# A nanobody against an acidic patch on a bacterial carrier domain

Target, a carrier domain-containing protein from Pseudomonadota: MEPSVHAVQTLDSETLNRWILVYLATIIGEPTDSLDASDLLSEYDLDSIDAVTMAIELQNTFKLRVHPETFMRRTESVYDVVARLV

Starting nanobody: QVQLVESGGGLVQAGGSLRLSCAASGFTVSSYRMRWYRQAPGKEREWVAAIRRTGGKTYYADSVKGRFTISRDNAKNTVYLQMNSLKPEDTAVYYCNVNIKLGPGDRYNYWGQGTQVTVSA

Predicted structure:
């Protein structure tokens, strides 16, 4: 008798927004609540290594296909990125 | 060479006000997210305030919101922390901070030496 496997959780924008803000807050060394999802990604001065690493971690965490350049669009906010992922 | 120098600390009575200054060199304050942190004796350093690298939007820890104001003067390359309605629990060394990317995957936090703020009951 195999143990039950729970259903795959439905992904939503709020969960993705929060995850991304937590990740960014760690990078810049601030509490997550000090960040605003409407701010442009250029606020965080991400380099290509930061951006690719975030994309890989997001992909692995949520089982999404996430393009390596997802976080490199400096004129987009976290809200903009999440809208493209769903 | 990046340098941050805080000043303006001192002894003040509860309910009083102080303005801290952070004179910066080696970079332009208008181009970076600038932050204030503080550290009370026996406690870990805690974030207090930030000012967004573009525009004038500001962010505050709940413990200081409505009492403290971060600002900057780009002509003087200086960041300020106006502290009003001071309380004894605001007693700490206050630090100005900037995080600067030095190269791919290489970030460095620059800190000033700090300025002591002591709030007496």
């Amino acid at each position: 008798m195999e143990p039950s496997v729970h259903a795959v959780q439905t992904l939503d924008s709020e969960t993705l927004n929060r995850w991304i803000l937590v990740y960014l807050a760690t990078i810049i060394g601030e509490p997550t609540d000090s960040l605003d999802a409407s701010d442009l990604l250029s606020e965080y001065d991400l380099d290509s290594i930061d951006a690719v690493t975030m994309a890989i971690e997001l992909q692995n965490t949520f089982k999404l296909r996430v393009h390596p350049e997802t976080f490199m669009r400096r004129t987009e906010s976290v809200y903009d990125v999440v809208a493209r992922l769903v | 060479q990046v340098q941050l120098v805080e000043s303006g600390g001192g002894l003040v009575q509860a309910g009083g006000s102080l303005r801290l200054s952070c004179a910066a060199s080696g970079f332009t304050v208008s181009s970076y997210r600038m932050r204030w942190y503080r550290q009370a004796p026996g406690k870990e350093r805690e974030w207090v305030a930030a000012i967004r690298r573009t525009g004038g939007k500001t962010y505050y820890a709940d413990s200081v919101k409505g009492r403290f104001t971060i600002s900057r003067d780009n002509a003087k390359n200086t960041v300020y922390l106006q502290m009003n309605s001071l309380k004894p629990e605001d007693t700490a060394v206050y630090y100005c901070n900037v995080n600067i990317k030095l190269g791919p995957g290489d970030r460095y936090n620059y800190w000033g030496q700090g300025t002591q703020v002591t709030v007496s009951a």

The site ran from the target's Ile27 to Asp50, across short helices and loops rich in aspartate and glutamate. The nanobody met it with all three CDR loops and with framework residues Tyr37 and Trp47. All structures and binding effects described here were computed, not measured. Numbering is sequential along each chain and follows no antibody scheme. Mutated residues are always the nanobody's, and their contact partners are the target's unless stated otherwise.

## The CDR2 and CDR3 arginines

The first design was Arg53Ala + Asn109Gln. Arg53, in CDR2, rested against the target's Glu43 and hydrogen-bonded to it through its own backbone, while Asn109, in CDR3, had no lasting contact. With these mutations in place, the target was predicted to be engaged less well than by the starting design. Ala53 kept the backbone bond but lost the packing, and Gln109 only grazed Ile28. The nanobody's Arg33 gained a salt bridge to Asp39, apparently too little to compensate.

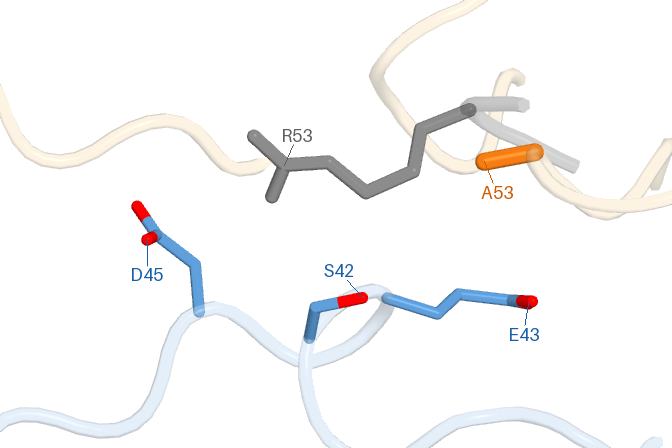
Arg53Ala beside the target's Ser42, Glu43 and Asp45, with the old side chain in gray, the new one in orange and target residues in blue. Dashes in these pictures mark polar contacts in a single prediction; the text goes by what most predictions agree on, which may be fewer bonds.

Arg52His + Arg107Leu replaced two arginines. Arg52, in CDR2, formed a salt bridge with Asp39 and lay against Glu43. Arg107, in CDR3, packed on Ile27, hydrogen-bonded to the backbone of Tyr44 and Asp45, and paired with Asp50. When the mutations were modeled, the complex was destabilized. His52 still reached Asp39 and Glu43, but Leu107 merely brushed Asp45, making it the likelier cause. The nanobody's Lys57 picked up Asp39, while its Asp62 came unfavorably close to the target's Asp33.

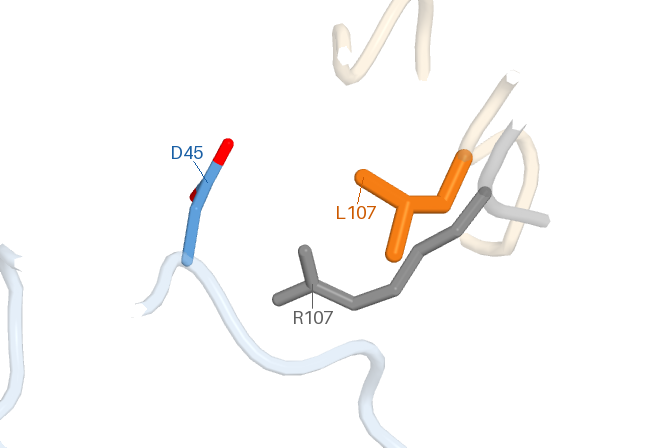
Arg107Leu near the target's Asp45, with the old nanobody laid onto the new pose.

Arg107Gln changed only the residue that spanned Ile27, Tyr44, Asp45 and Asp50. The predicted effect was a large reduction in affinity, and no reliable binding arrangement emerged. Glutamine can donate hydrogen bonds, but it probably lacked the reach and charge to stand in for arginine.

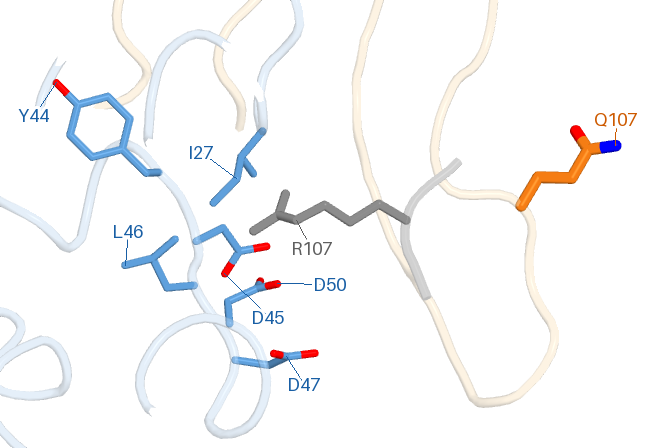
Arg107Gln among the target's Ile27, Tyr44, Asp45 and Asp50, with the variant laid onto the earlier pose.

## CDR1 between Glu30 and Glu43

Arg33His + Gly103Lys came next. Arg33, in CDR1, formed salt bridges with Glu30 and Glu43 and hydrogen-bonded to the backbone of Ser34, whereas Gly103, in CDR3, only skimmed Asp47. As a variant of the starting design, this was predicted to be a much weaker binder, with no dependable pose. Histidine, short and mostly neutral, seemed ill suited to linking the glutamates, although Lys103 may also have contributed.

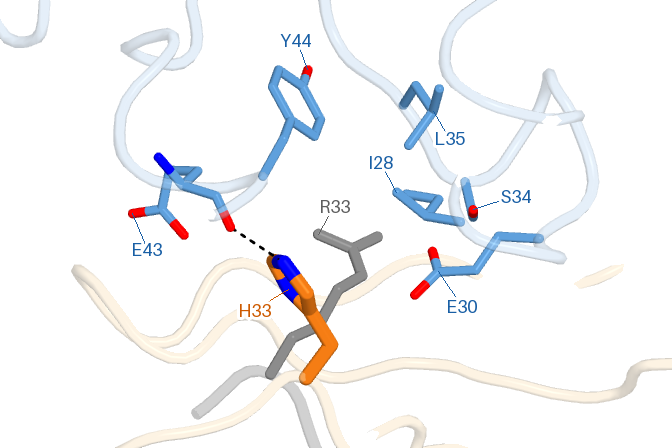
Arg33His near the target's Glu30, Ser34 and Glu43.

Arg33Lys + Arg52His + Arg53His altered three residues that touched Glu43, including the partners of Glu30 and Asp39. With all three in place, predicted engagement was far poorer, and the nanobody could not be placed with confidence. Keeping a charge at position 33 did not suffice in this combination, perhaps because lysine cannot spread hydrogen bonds as widely as arginine's guanidinium group.

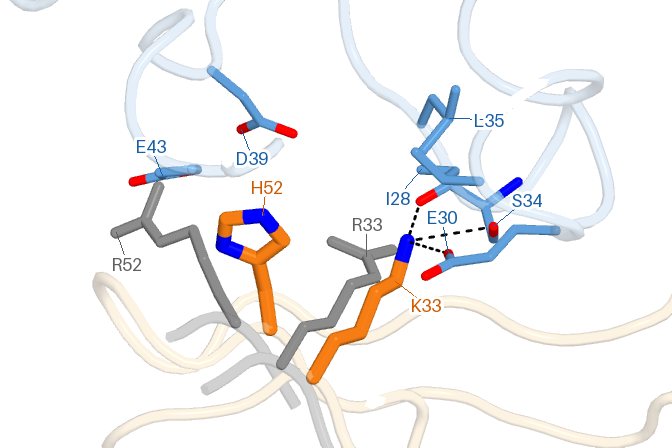
Arg33Lys and Arg52His near the target's Glu30, Asp39 and Glu43.

Arg33Ile + Arg52His again replaced the residues paired with Glu30, Glu43 and Asp39. In the model, the complex was severely destabilized and its geometry uncertain. His52 had earlier been compatible with a defined pose, so suspicion fell on isoleucine, which offers carboxylates neither charge nor hydrogen bonds.

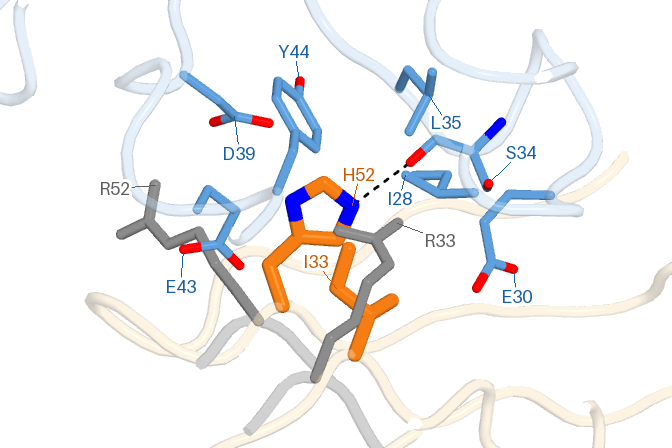
Arg33Ile and Arg52His near the target's Glu30, Ser34, Asp39 and Glu43.

## CDR2 along the Ser34 to Asp45 stretch

Arg53Ala was then tried alone, shortening the side chain that lay on Glu43. It was predicted to reduce affinity. The backbone hydrogen bond again survived and the packing again vanished, suggesting that a long, positive side chain was useful here.

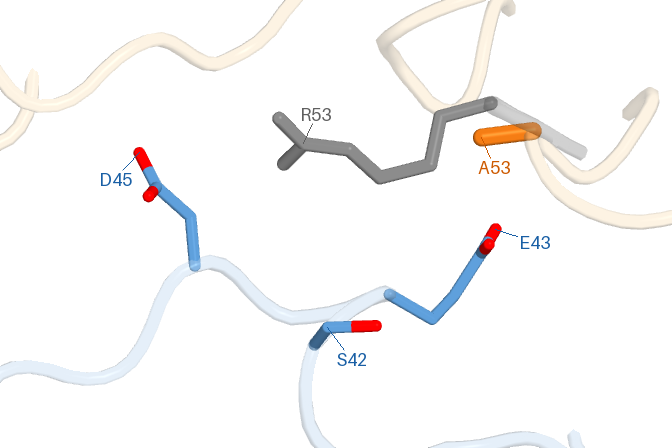
Arg53Ala beside the target's Ser42, Glu43 and Asp45.

Lys57Asn changed a CDR2 residue that formed a salt bridge with Asp36. This variant was expected to bind about as well as the starting design, and it was not kept. Asn57 made no persistent contact, so the bridge was probably worth little, as is common for ion pairs exposed to water.

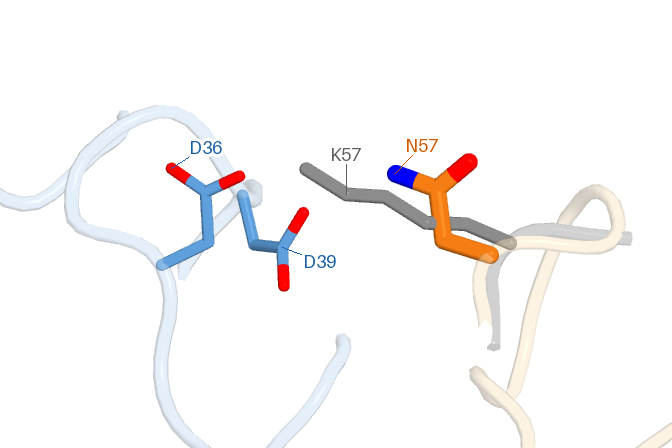
Lys57Asn near the target's Asp36 and Asp39.

Arg53Lys + Thr54Asn replaced the arginine lying on Glu43 and a threonine that just reached the same glutamate. With this pair in place, the target was predicted to be engaged better, and the variant became the best design so far. Lys53 preserved the Glu43 contacts, hydrogen-bonded to the backbone of Ser42 and formed a salt bridge with Asp45. These gains plausibly outweighed its closeness to the target's positive Arg74 and the loss of packing between the nanobody's Arg52 and Glu43. Asn54 had no stable partner, but the two mutations were not tested separately.

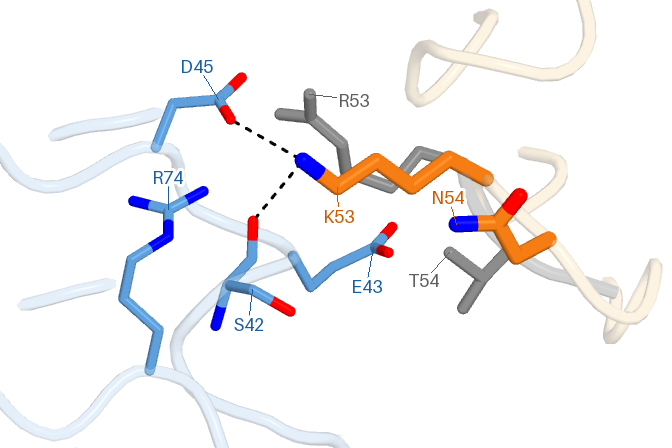
Arg53Lys and Thr54Asn near the target's Ser42, Glu43, Asp45 and Arg74.

On that background came Tyr59Asn + Gly105Ala. Tyr59, in CDR2, leaned on Ser34 and hydrogen-bonded to Asp39, and the backbone of Gly105, in CDR3, bonded to Asp47. When they were modeled, the complex was essentially unaffected, and neither was carried forward. Asn59 bonded to the backbone of Ser34, Ala105 scarcely met Asp47, and the nanobody's Arg52 settled against Asp39 and Glu43. Gains and losses may have canceled.

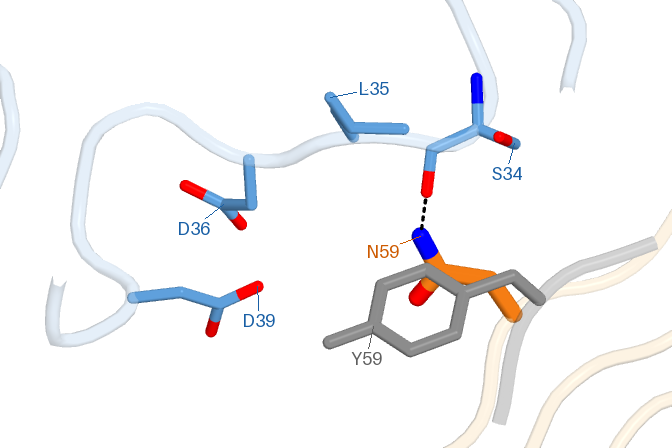
Tyr59Asn near the target's Ser34, Asp36 and Asp39.

Arg52Lys + Gly103His + Gly105Asn changed the partner of Asp39 and both glycines beside Asp47. The combination was computed to lower affinity. Lys52 kept the salt bridge, but His103 found no partner and Asn105 lost the backbone bond. Elsewhere in the nanobody, Lys101 lost salt bridges to Asp47 and Asp50, and Arg107 left Ile27. Replacing the flexible glycines may have reshaped CDR3.

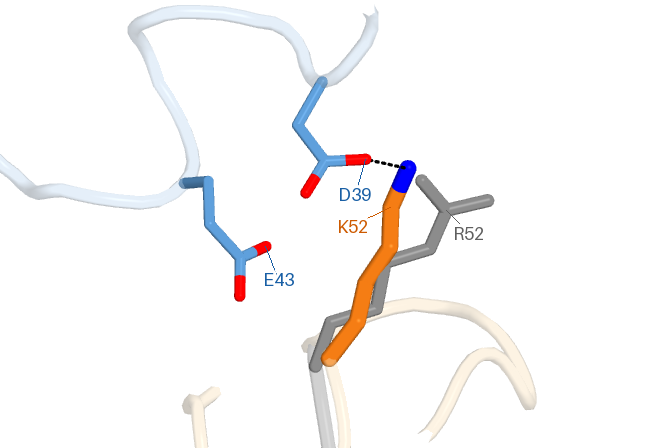
Arg52Lys beside the target's Asp39 and Glu43.

## Around Ile28, Glu30 and Ser34

Arg33Tyr altered only the arginine that bridged Glu30 and Glu43, bonded to Ser34 and now also rested on Ile28. As a variant of the best design so far, it was a far weaker predicted binder, with no trustworthy pose. This isolated the importance of position 33, where a rigid, neutral ring presumably could not satisfy the neighboring acids.

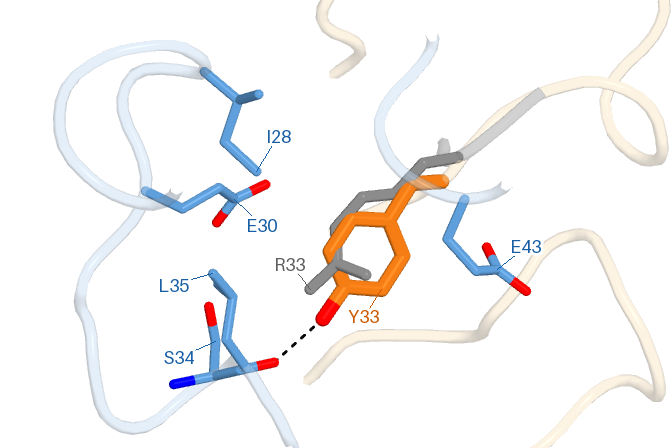
Arg33Tyr among the target's Ile28, Glu30, Ser34 and Glu43.

Arg35Asn + Arg107Asn involved both CDR1 and CDR3. Arg35 paired with Glu30 and hydrogen-bonded to the backbone of Ile28, while Arg107 reached from Ile27 to Asp50. With both asparagines in place, predicted engagement fell sharply and the pose was unresolved. Losing Arg107 alone had been costly before, so the share due to Arg35 remained unknown.

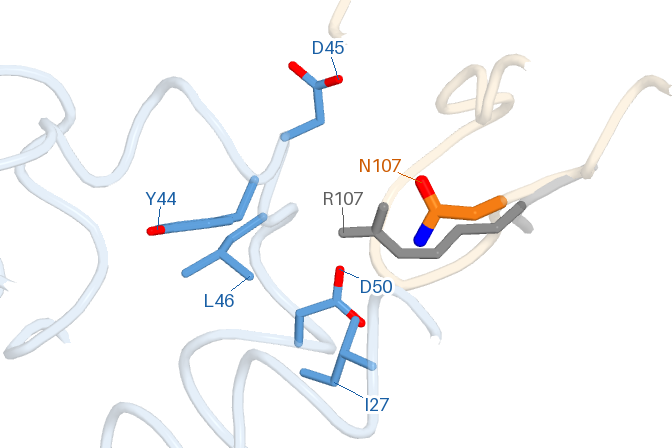
Arg107Asn near the target's Ile27, Tyr44, Asp45 and Asp50, with the variant laid onto the earlier pose.

Arg33Pro + Arg52Tyr + Arg107Ser replaced the partners of Glu30, Glu43, Asp39 and Asp50. The modeled complex was greatly destabilized and had no convincing arrangement. The likely cause was the removal of so much positive charge, though proline may also have strained CDR1.

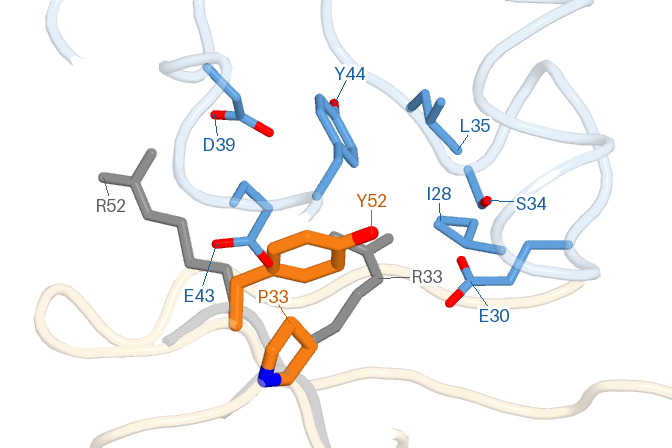
Arg52Tyr and Arg33Pro near the target's Glu30, Asp39 and Glu43, with the variant laid onto the earlier pose.

Tyr59Val changed only the tyrosine that touched Ser34 and Asp39. It was predicted to enhance affinity and joined Lys53 and Asn54 in the best design so far. Val59 stayed against Ser34 without bonding to Asp39. Within CDR2, Arg52 packed on Asp39 and Glu43, Asn54 bonded to Ser42, and Lys57 released Asp36. A smaller side chain may have let the loop settle, although Arg52 had shifted similarly with Asn59 for no net gain, so the contacts explain the result only in part.

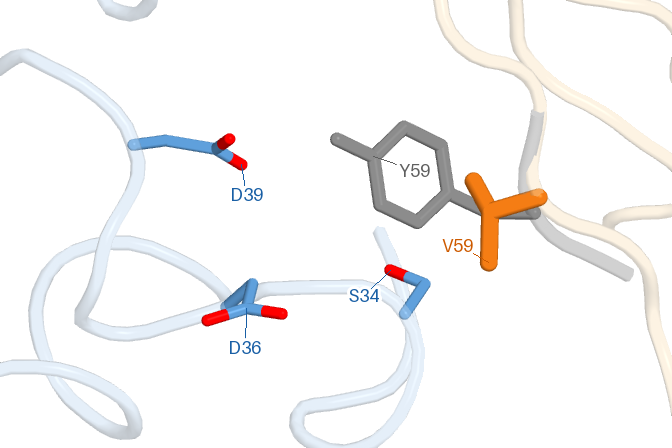
Tyr59Val near the target's Ser34, Asp36 and Asp39.

Arg33Asn + Val59Gln + Pro104Tyr touched every CDR. Arg33 held Glu30 and Glu43, Val59 lay on Ser34, and Pro104 lightly met Asp47 and Ile49. This variant was predicted to bind much more weakly than the best design so far. Gln59 kept Ser34 and Tyr104 packed on Asp47 and Ile49, but Asn33 managed only a hydrogen bond to Glu43. The nanobody's Arg35, Tyr37 and Trp47 lost contacts with Ile28, Gly29 and Glu30, respectively. Despite new contacts elsewhere, this suggested that Arg33 had helped seat its neighbors.

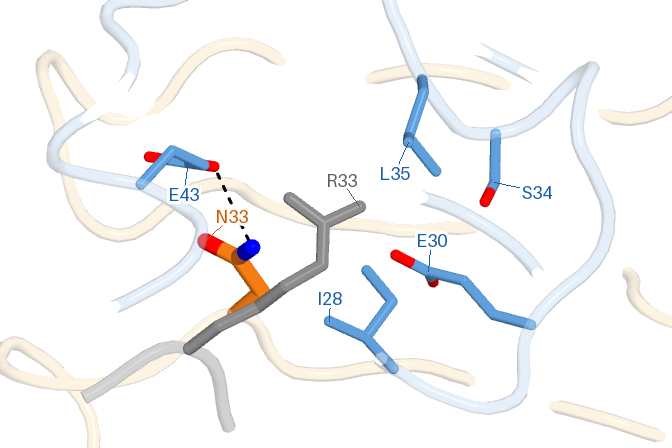
Arg33Asn near the target's Ile28, Glu30, Ser34 and Glu43.

## CDR3 from Ile28 to Asp50

Arg52His + Asn99Leu + Lys101His followed. Arg52 paired with Asp39 and lay on Glu43. In CDR3, Asn99 hardly reached Asp45, and Lys101 formed salt bridges with Asp47 and Asp50. With the three mutations in place, the target was predicted to be engaged better, and all were carried forward. Leu99 packed on Ile28, His101 lay on Asp47 and hydrogen-bonded to Asp50 and the backbone of Asp45, and His52 still rested on Asp39 and Glu43. The nanobody's Lys57 took over the Asp39 salt bridge, while its Val59 left Ser34 and its Arg107 lost the bonds to the target backbone. Covering hydrophobic Ile28 may have helped, but no single mutation could be credited.

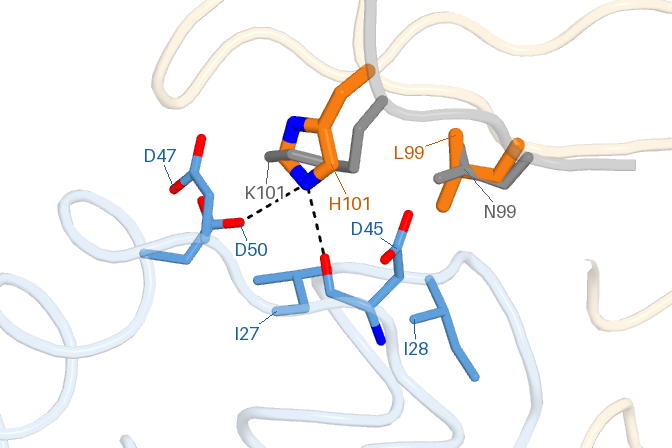
Lys101His and Asn99Leu near the target's Ile28, Asp45, Asp47 and Asp50.

Gly105Arg added a charged side chain where the backbone bonded to Asp47. When it was modeled, the complex was destabilized relative to the best design so far. Arg105 kept that bond and packed on Ile49, but formed no salt bridge. In the same loop, His101 lost Asp50, Pro104 lost Ile49 and Arg107 lost Ile27, so the bulky newcomer probably displaced its neighbors.

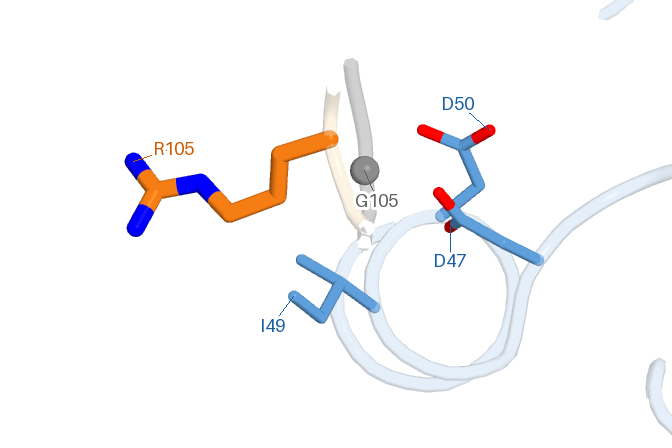
Gly105Arg beside the target's Asp47, Ile49 and Asp50.

Arg33Tyr + Lys53Trp + His101Tyr put large aromatic rings in place of the residues holding Glu30, Glu43, Asp45 and Asp50. The predicted effect was a steep loss of affinity, without a credible pose. Arg33Tyr had done as much alone, so little could be inferred about the other two.

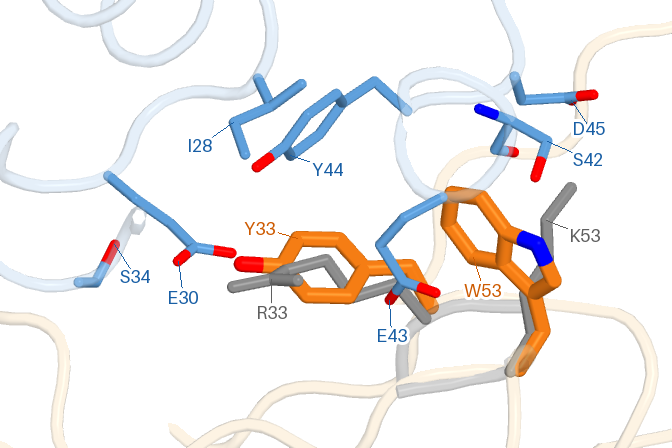
Arg33Tyr and Lys53Trp near the target's Glu30, Ser42, Glu43 and Asp45, with the variant laid onto the earlier pose.

## The whole interface

The best design overall carried Arg52His + Arg53Lys + Thr54Asn + Tyr59Val + Asn99Leu + Lys101His. It was predicted to bind far better than the starting nanobody, and its interface was modeled with confidence.

Final nanobody: QVQLVESGGGLVQAGGSLRLSCAASGFTVSSYRMRWYRQAPGKEREWVAAIHKNGGKTVYADSVKGRFTISRDNAKNTVYLQMNSLKPEDTAVYYCNVLIHLGPGDRYNYWGQGTQVTVSA

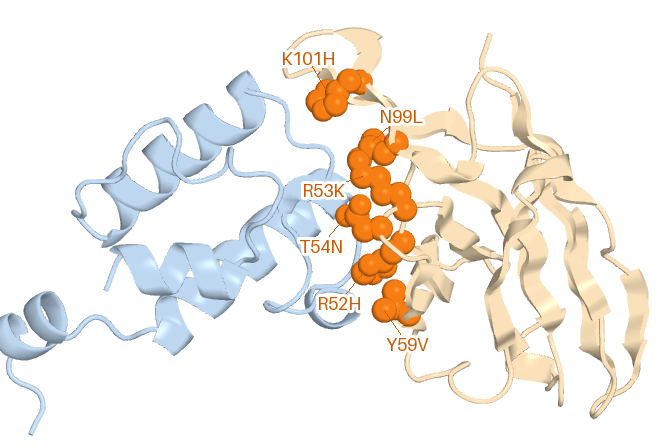
The whole final complex, with the target in pale blue, the nanobody in pale orange and side chains that differ from the start as orange spheres.

Above all, the predictions favored arginine at nanobody positions 33 and 107, the former between the target's Glu30 and Glu43 and the latter against Ile27 and Asp50. Every design that replaced either fared worse. The nanobody's Arg35, Tyr37 and Trp47 held the target's stretch from Ile28 to Ser34, though none was tested alone.

Around this core, the models favored a long, positive side chain at position 53, with lysine reaching Asp45, and a compact valine at 59. Polar Asn54 beside Ser42 and Glu43, hydrophobic Leu99 on Ile28, and histidines at 52 and 101 were favored as parts of combinations. They argued against trimming position 53 to alanine or putting a bulky residue at 105. Even on this acidic surface, positive charge appeared useful only when well placed: Lys57 was dispensable when tested, and an extra arginine in CDR3 lowered predicted binding.